Biochemist: A phenylalanine stands at the heart of this site, on a helix of holo-[acyl-carrier-protein] synthase from Gammaproteobacteria, with a 68-residue minibinder folded against it.

The target sequence is: MIHGIGTDIVDIRRIQSAVDQFGDRFPARILGQNELTQYGLLSNSGKARFLAKRFSLKEAAAKALGTGFRNGVILKNFNLSHDELGKPLLRLSGKAREIAQANGVNESHVSLSDEKNYTVAYVIMTT

The starting binder is: MGFSPRILRLVVELVAEEMPGRSDRDIAREMYRRFKHDFAAPGQREALRAYRREFNAEAADALLEALQ

Computed backbone of the complex, before any changes:
Amino acid sequence: MIHGIGTDIVDIRRIQSAVDQFGDRFPARILGQNELTQYGLLSNSGKARFLAKRFSLKEAAAKALGTGFRNGVILKNFNLSHDELGKPLLRLSGKAREIAQANGVNESHVSLSDEKNYTVAYVIMTT
Amino acid sequence: MGFSPRILRLVVELVAEEMPGRSDRDIAREMYRRFKHDFAAPGQREALRAYRREFNAEAADALLEALQ
Repeated sequence: MIHGIGTDIVDIRRIQSAVDQFGDRFPARILGQNELTQYGLLSNSGKARFLAKRFSLKEAAAKALGTGFRNGVILKNFNLSHDELGKPLLRLSGKAREIAQANGVNESHVSLSDEKNYTVAYVIMTT
Repeated sequence: MGFSPRILRLVVELVAEEMPGRSDRDIAREMYRRFKHDFAAPGQREALRAYRREFNAEAADALLEALQ
């Protein structure tokens, strides 16, 4: 059964502008520790795209969960990984995981796409 | 193009951290000074109203006033 669906689209240039303005304070609001390590290894243009993908995914995930970023749910509760074949996987932690478990959500399905200036994420959570 | 409500939330918080003890009006003035071009983009009043509903009414009201 579908618990929820979420989508979000982000202009990468907006993310680049925020990184330019605030330096590392901006990604630190979005990324968890493992993601920050990956982020630090990227070129500047790679950084903006990486951050935009993570932001759009985490926004879409919070919509799919049904909470948004309320009741203790934060951006860092959502983490993107990939399987052996490169398929994107979403892992929940903290309050987001607790809420998902309480609602019987046992799988999350994610897809990301981007163009030169935009990234979009889709998340479906199933019971 | 301008701010989405979700990015606006993060940016307002970051600017506010730079200005401890300052009013919502002072923070809004600084936001407008730094990001004048973004606030001039089409649809920014609607984005601010969405931000107001979802995140922070007082900060949003100060920003809407500064757009005048």

Structural biologist: That is target Phe22, which both binder helices reach, with other phenylalanines and several arginines nearby. All structures and outcomes here are computed, and none is measured.

Biochemist: Each variant mutates the reference, the best binder so far. What does V15Y do in the first helix?

Structural biologist: Predicted binding is greatly reduced, and no reliable pose emerges. Valine rests against target Phe22, where a tyrosine ring may not fit.

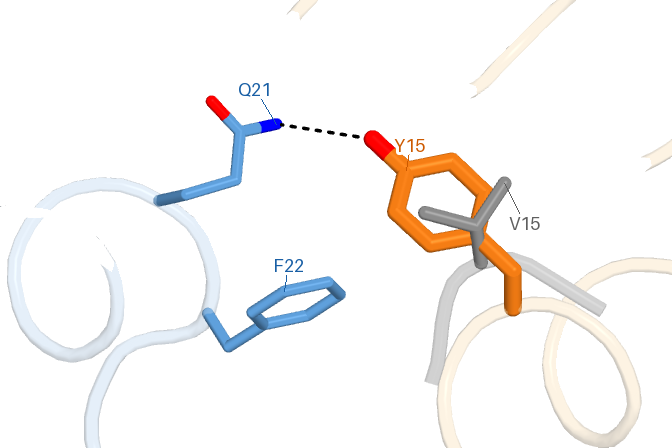
V15Y beside target Gln21 and Phe22, with the old side chain gray, the new one orange and target residues blue. Each close-up shows one of several predicted models, with close polar atoms joined by dashes; some don't hold up in repeat predictions, and the text doesn't count them.

Biochemist: And F3E, in the N-terminal loop?

Structural biologist: Computed binding goes down. Glutamate keeps phenylalanine's contact with target Arg14, but lies near target Asp11, and repulsion may outweigh a new hydrogen bond from binder Ser4 to target Glu59.

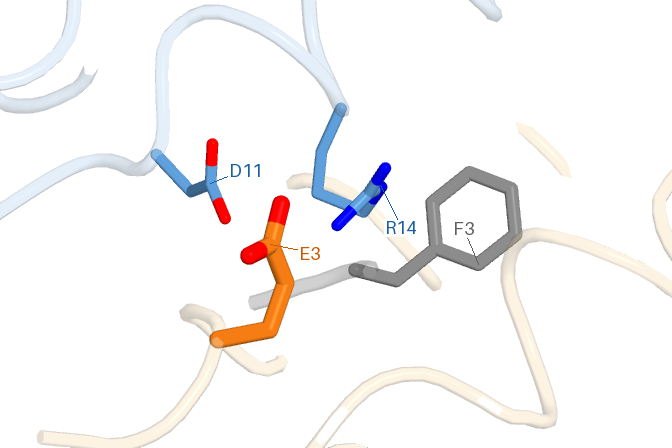
F3E near target Asp11 and Arg14, with the old binder superimposed on the new pose.

Biochemist: What about G2E+I7F, spanning loop and helix?

Structural biologist: The pair is predicted to impair binding. Glu2 adds a backbone hydrogen bond to target Arg14, and Phe7 reaches target Ile15 and Phe26. However, binder Phe3 and Asp38 lose their hold on Arg14, a possible cost that I cannot assign to either mutation.

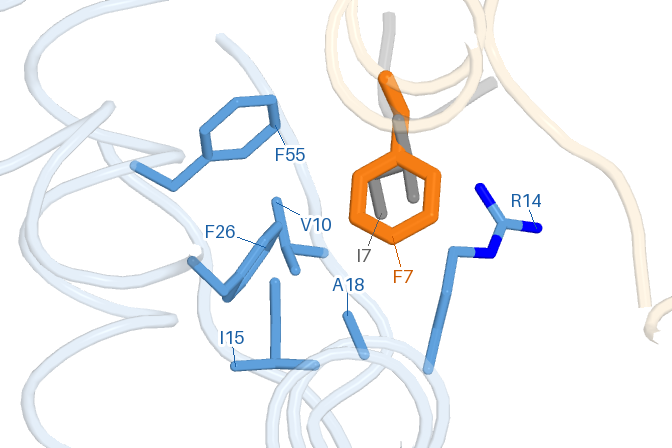
I7F among target Val10, Arg14, Ile15, Ala18, Phe26 and Phe55.

Biochemist: How does R6W+L14Y fare in the first helix?

Structural biologist: It gives a large predicted loss, with no trustworthy pose. In the reference, binder Arg6 forms salt bridges with target Asp8 and Glu59, while binder Leu14 nestles among target Phe22, Arg25, Phe26 and Arg29. Either new ring could be too bulky.

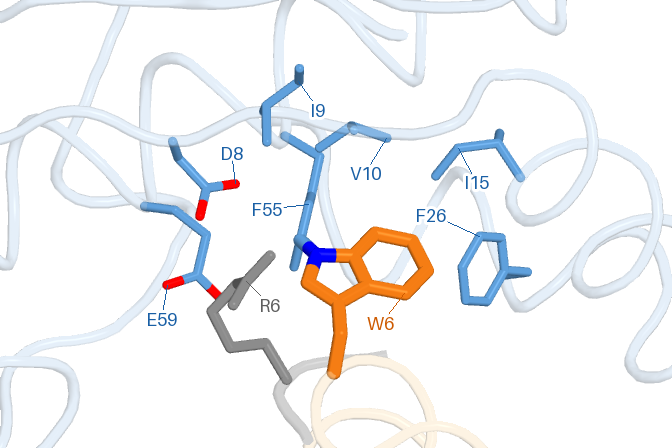
R6W with target Asp8, Ile9, Val10, Ile15, Phe26, Phe55 and Glu59.

Biochemist: And G2W in the loop?

Structural biologist: Predicted binding is reduced. Glycine only grazes target Arg14, whereas tryptophan lies against it and Ser17. Binder Phe3, Ile7 and Asp38 all lose Arg14, so the ring seems to displace useful contacts.

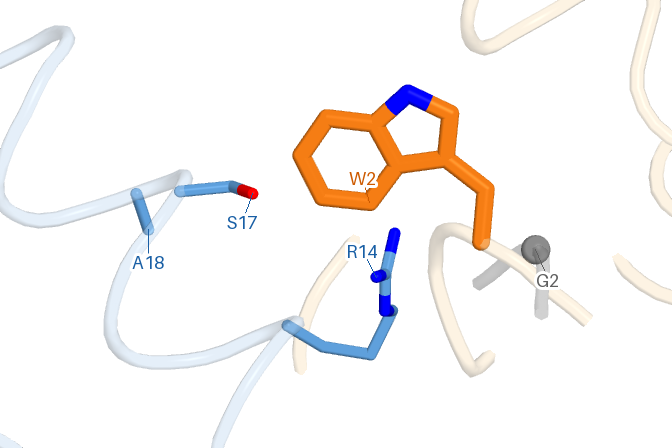
G2W near target Arg14, Ser17 and Ala18.

Biochemist: What happens with L14M?

Structural biologist: Computed binding goes up, making this the reference. Methionine keeps leucine's neighbors and its backbone hydrogen bond to target Arg25. Binder Met1 gains backbone hydrogen bonds to target Asp11 and Tyr118, so the benefit may be indirect.

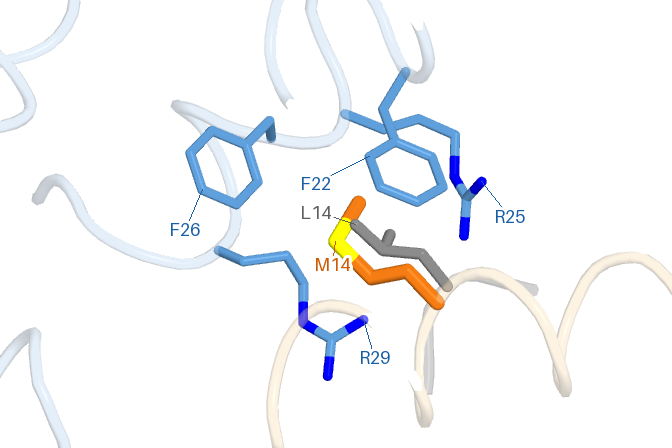
L14M among target Phe22, Arg25, Phe26 and Arg29.

Biochemist: Further along that helix, E17Y?

Structural biologist: Computed binding goes down sharply, and the pose is uncertain. Binder Glu17 forms salt bridges with target Arg25 and Arg29, which neutral tyrosine cannot replace.

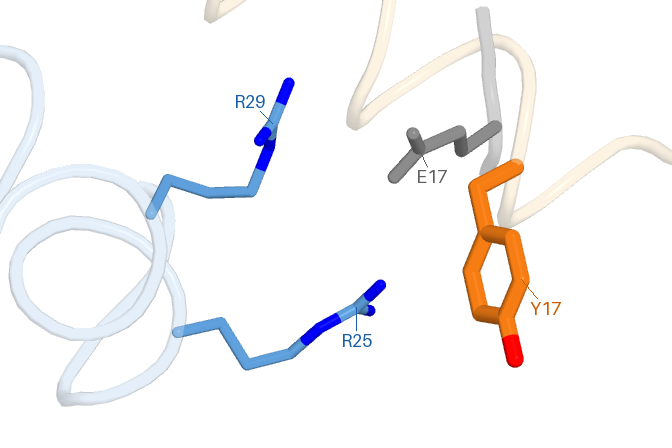
E17Y beside target Arg25 and Arg29.

Biochemist: What does M1K do at the N-terminus?

Structural biologist: Predicted binding is essentially unchanged, so Met1 stays. Lysine gives up packing against target Ile9, Asp11 and Tyr118 but keeps backbone hydrogen bonds to the latter two, suggesting the side chain matters little.

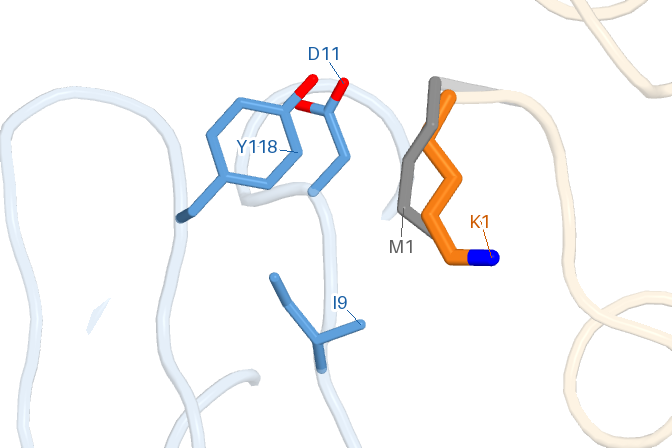
M1K near target Ile9, Asp11 and Tyr118.

Biochemist: And E17W?

Structural biologist: That is a large predicted loss, without a dependable pose. Like tyrosine, tryptophan adds bulk and removes the charge facing target Arg25 and Arg29. Either effect could be responsible.

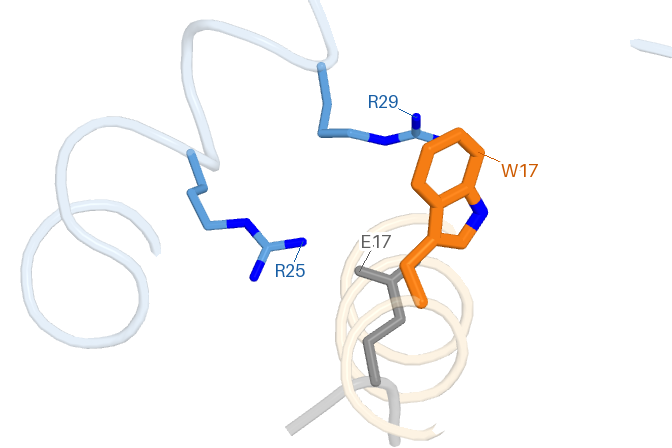
E17W beside target Arg25 and Arg29.

Biochemist: How about M1Q?

Structural biologist: Computed binding holds about level, and the reference stands. Glutamine retains the backbone hydrogen bonds to target Asp11, Arg14 and Tyr118, and still leans on Tyr118, again suggesting a tolerant position.

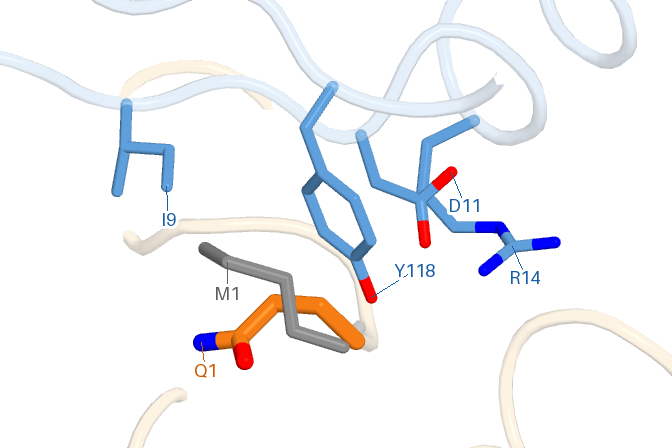
M1Q with target Ile9, Asp11, Arg14 and Tyr118.

Biochemist: Back in the first helix, R6E+R9G?

Structural biologist: Predicted binding is reduced. Position 6 trades a salt bridge with target Glu59 for a like charge beside it. Gly9 loses arginine's faint touch on target Phe69 and may loosen the helix, so both mutations could contribute.

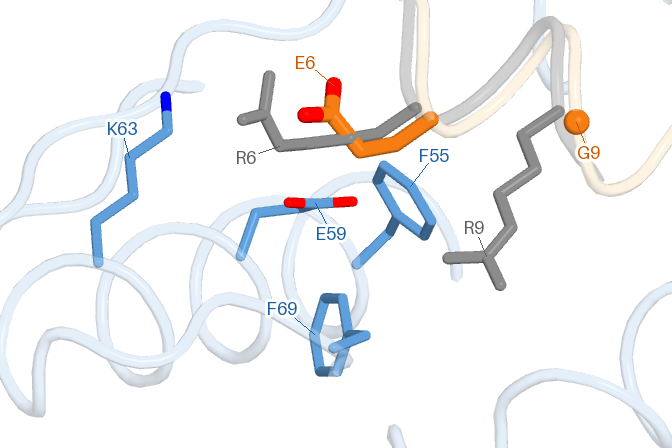
R6E+R9G near target Phe55, Glu59, Lys63 and Phe69.

Biochemist: What comes of R6Q+V11L?

Structural biologist: It is a predicted gain, and both mutations carry forward. Gln6 gives up the salt bridge to target Glu59 but contacts Phe69 as well as Phe55. Leu11 extends valine's reach from target Phe22 to Phe26. Fuller coverage of these rings plausibly helps, though neither mutation is tested alone.

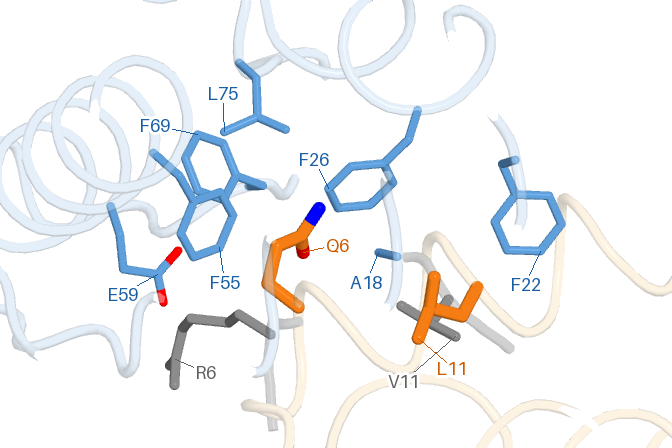
R6Q+V11L with target Ala18, Phe22, Phe26, Phe55, Glu59, Phe69 and Leu75.

Biochemist: And the charge reversal E18R?

Structural biologist: Predicted binding is about unchanged, and Glu18 stays. Its salt bridge with target Arg25 becomes a pairing of like charges, so that bridge appears dispensable.

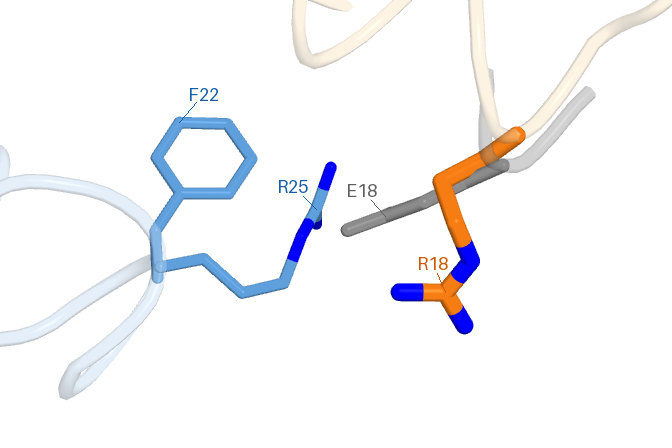
E18R near target Phe22 and Arg25.

Biochemist: What does M14L do on this background?

Structural biologist: Predicted binding is improved, so leucine returns to the reference. It has the same partners as methionine, while binder Arg9 loses a hydrogen bond to the backbone of target Phe69. The contacts don't explain the reversal, though the preference may depend on Gln6 and Leu11 now being present.

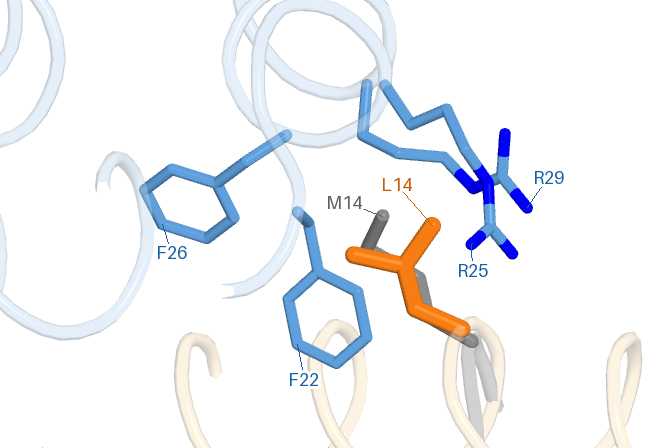
M14L among target Phe22, Arg25, Phe26 and Arg29.

Biochemist: Returning to the loop, F3T?

Structural biologist: It is predicted to impair binding severely. Threonine hardly reaches target Arg14, and binder Met1, Ile7 and Phe35 lose contacts too. Together with F3E, this suggests that a ring against the arginine helps seat the binder.

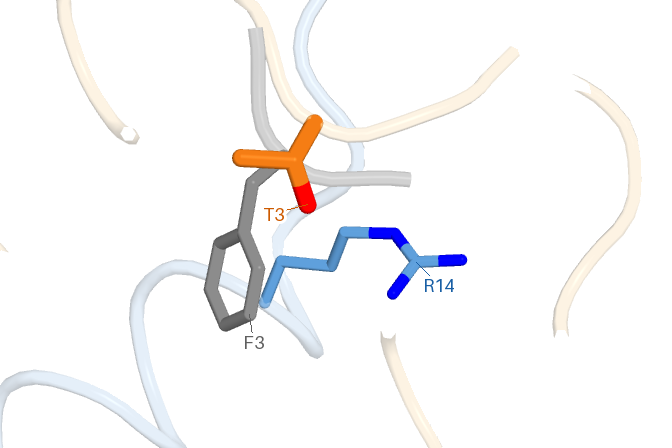
F3T beside target Arg14.

Biochemist: And E13I in the first helix?

Structural biologist: Computed binding goes down. Both residues only brush target Arg29, so contacts offer little explanation. Glutamate, which forms a salt bridge with it in the starting design, may still provide attraction at a distance.

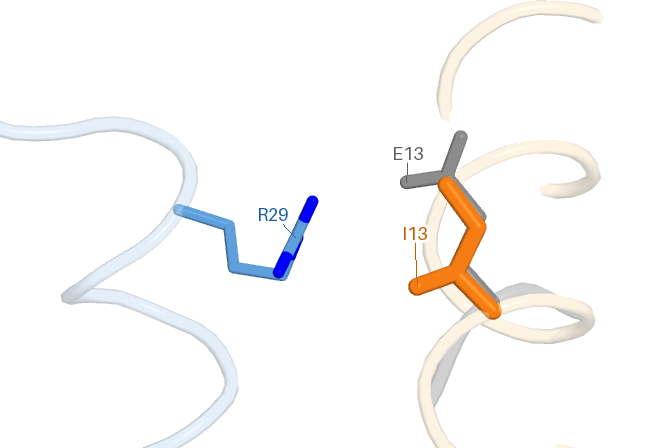
E13I near target Arg29.

Biochemist: What about S4L in the loop?

Structural biologist: The result is a predicted loss. Leucine settles against target Phe55, which serine scarcely meets, so the contacts don't account for it. Perhaps the small polar residue better suits the turn into the helix.

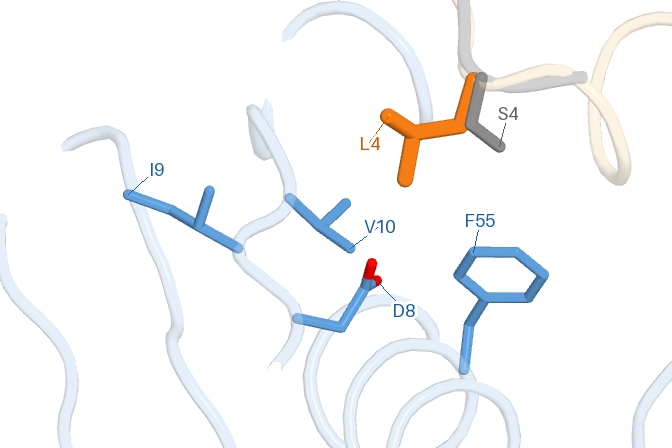
S4L with target Asp8, Ile9, Val10 and Phe55.

Biochemist: And L10A+L14F, along the helix?

Structural biologist: Predicted binding is reduced. Ala10 loses leucine's contacts with target Phe26 and Ile30, while binder Phe14 and Glu17 both lose target Arg29. The larger ring apparently fails to make up for the smaller neighbor, though their effects cannot be separated.

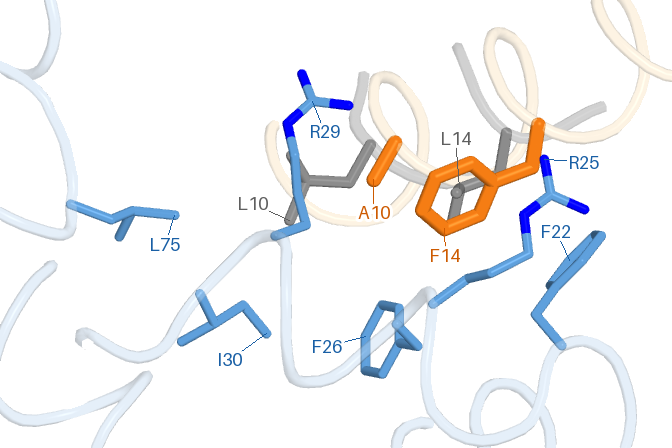
L10A+L14F among target Phe22, Arg25, Phe26, Arg29, Ile30 and Leu75.

Biochemist: Which design is best overall?

Structural biologist: The reference after M14L, which differs from the start only by R6Q+V11L. It shows a large predicted gain over the start, with a confidently modelled interface.

Its sequence is: MGFSPQILRLLVELVAEEMPGRSDRDIAREMYRRFKHDFAAPGQREALRAYRREFNAEAADALLEALQ

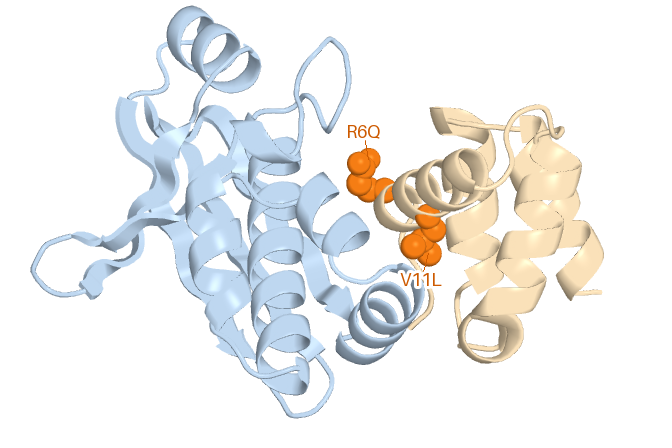
The final complex, with the target pale blue, the binder pale orange and side chains that differ from the start as orange spheres.

Biochemist: So what does this target want from a binder?

Structural biologist: The predictions favor aliphatic side chains along the first helix, with Ile7, Leu10, Leu11, Leu14 and Val15 covering target Phe22, Phe26, Ile30 and Phe55. Neutral Gln6, in combination with Leu11, suits target Phe55 and Phe69. From the second helix, binder Phe35 meets target Phe22 and Asp38 pairs with target Arg14, although neither position is varied.

Around that core, they favor phenylalanine at binder position 3 against target Arg14, glutamate at 17 between target Arg25 and Arg29, and glutamate at 13. Positions 1 and 18 look tolerant. They argue against aromatic rings at 15 and 17, bulk at 2 and 4, and probably acids near target Asp11 or Glu59.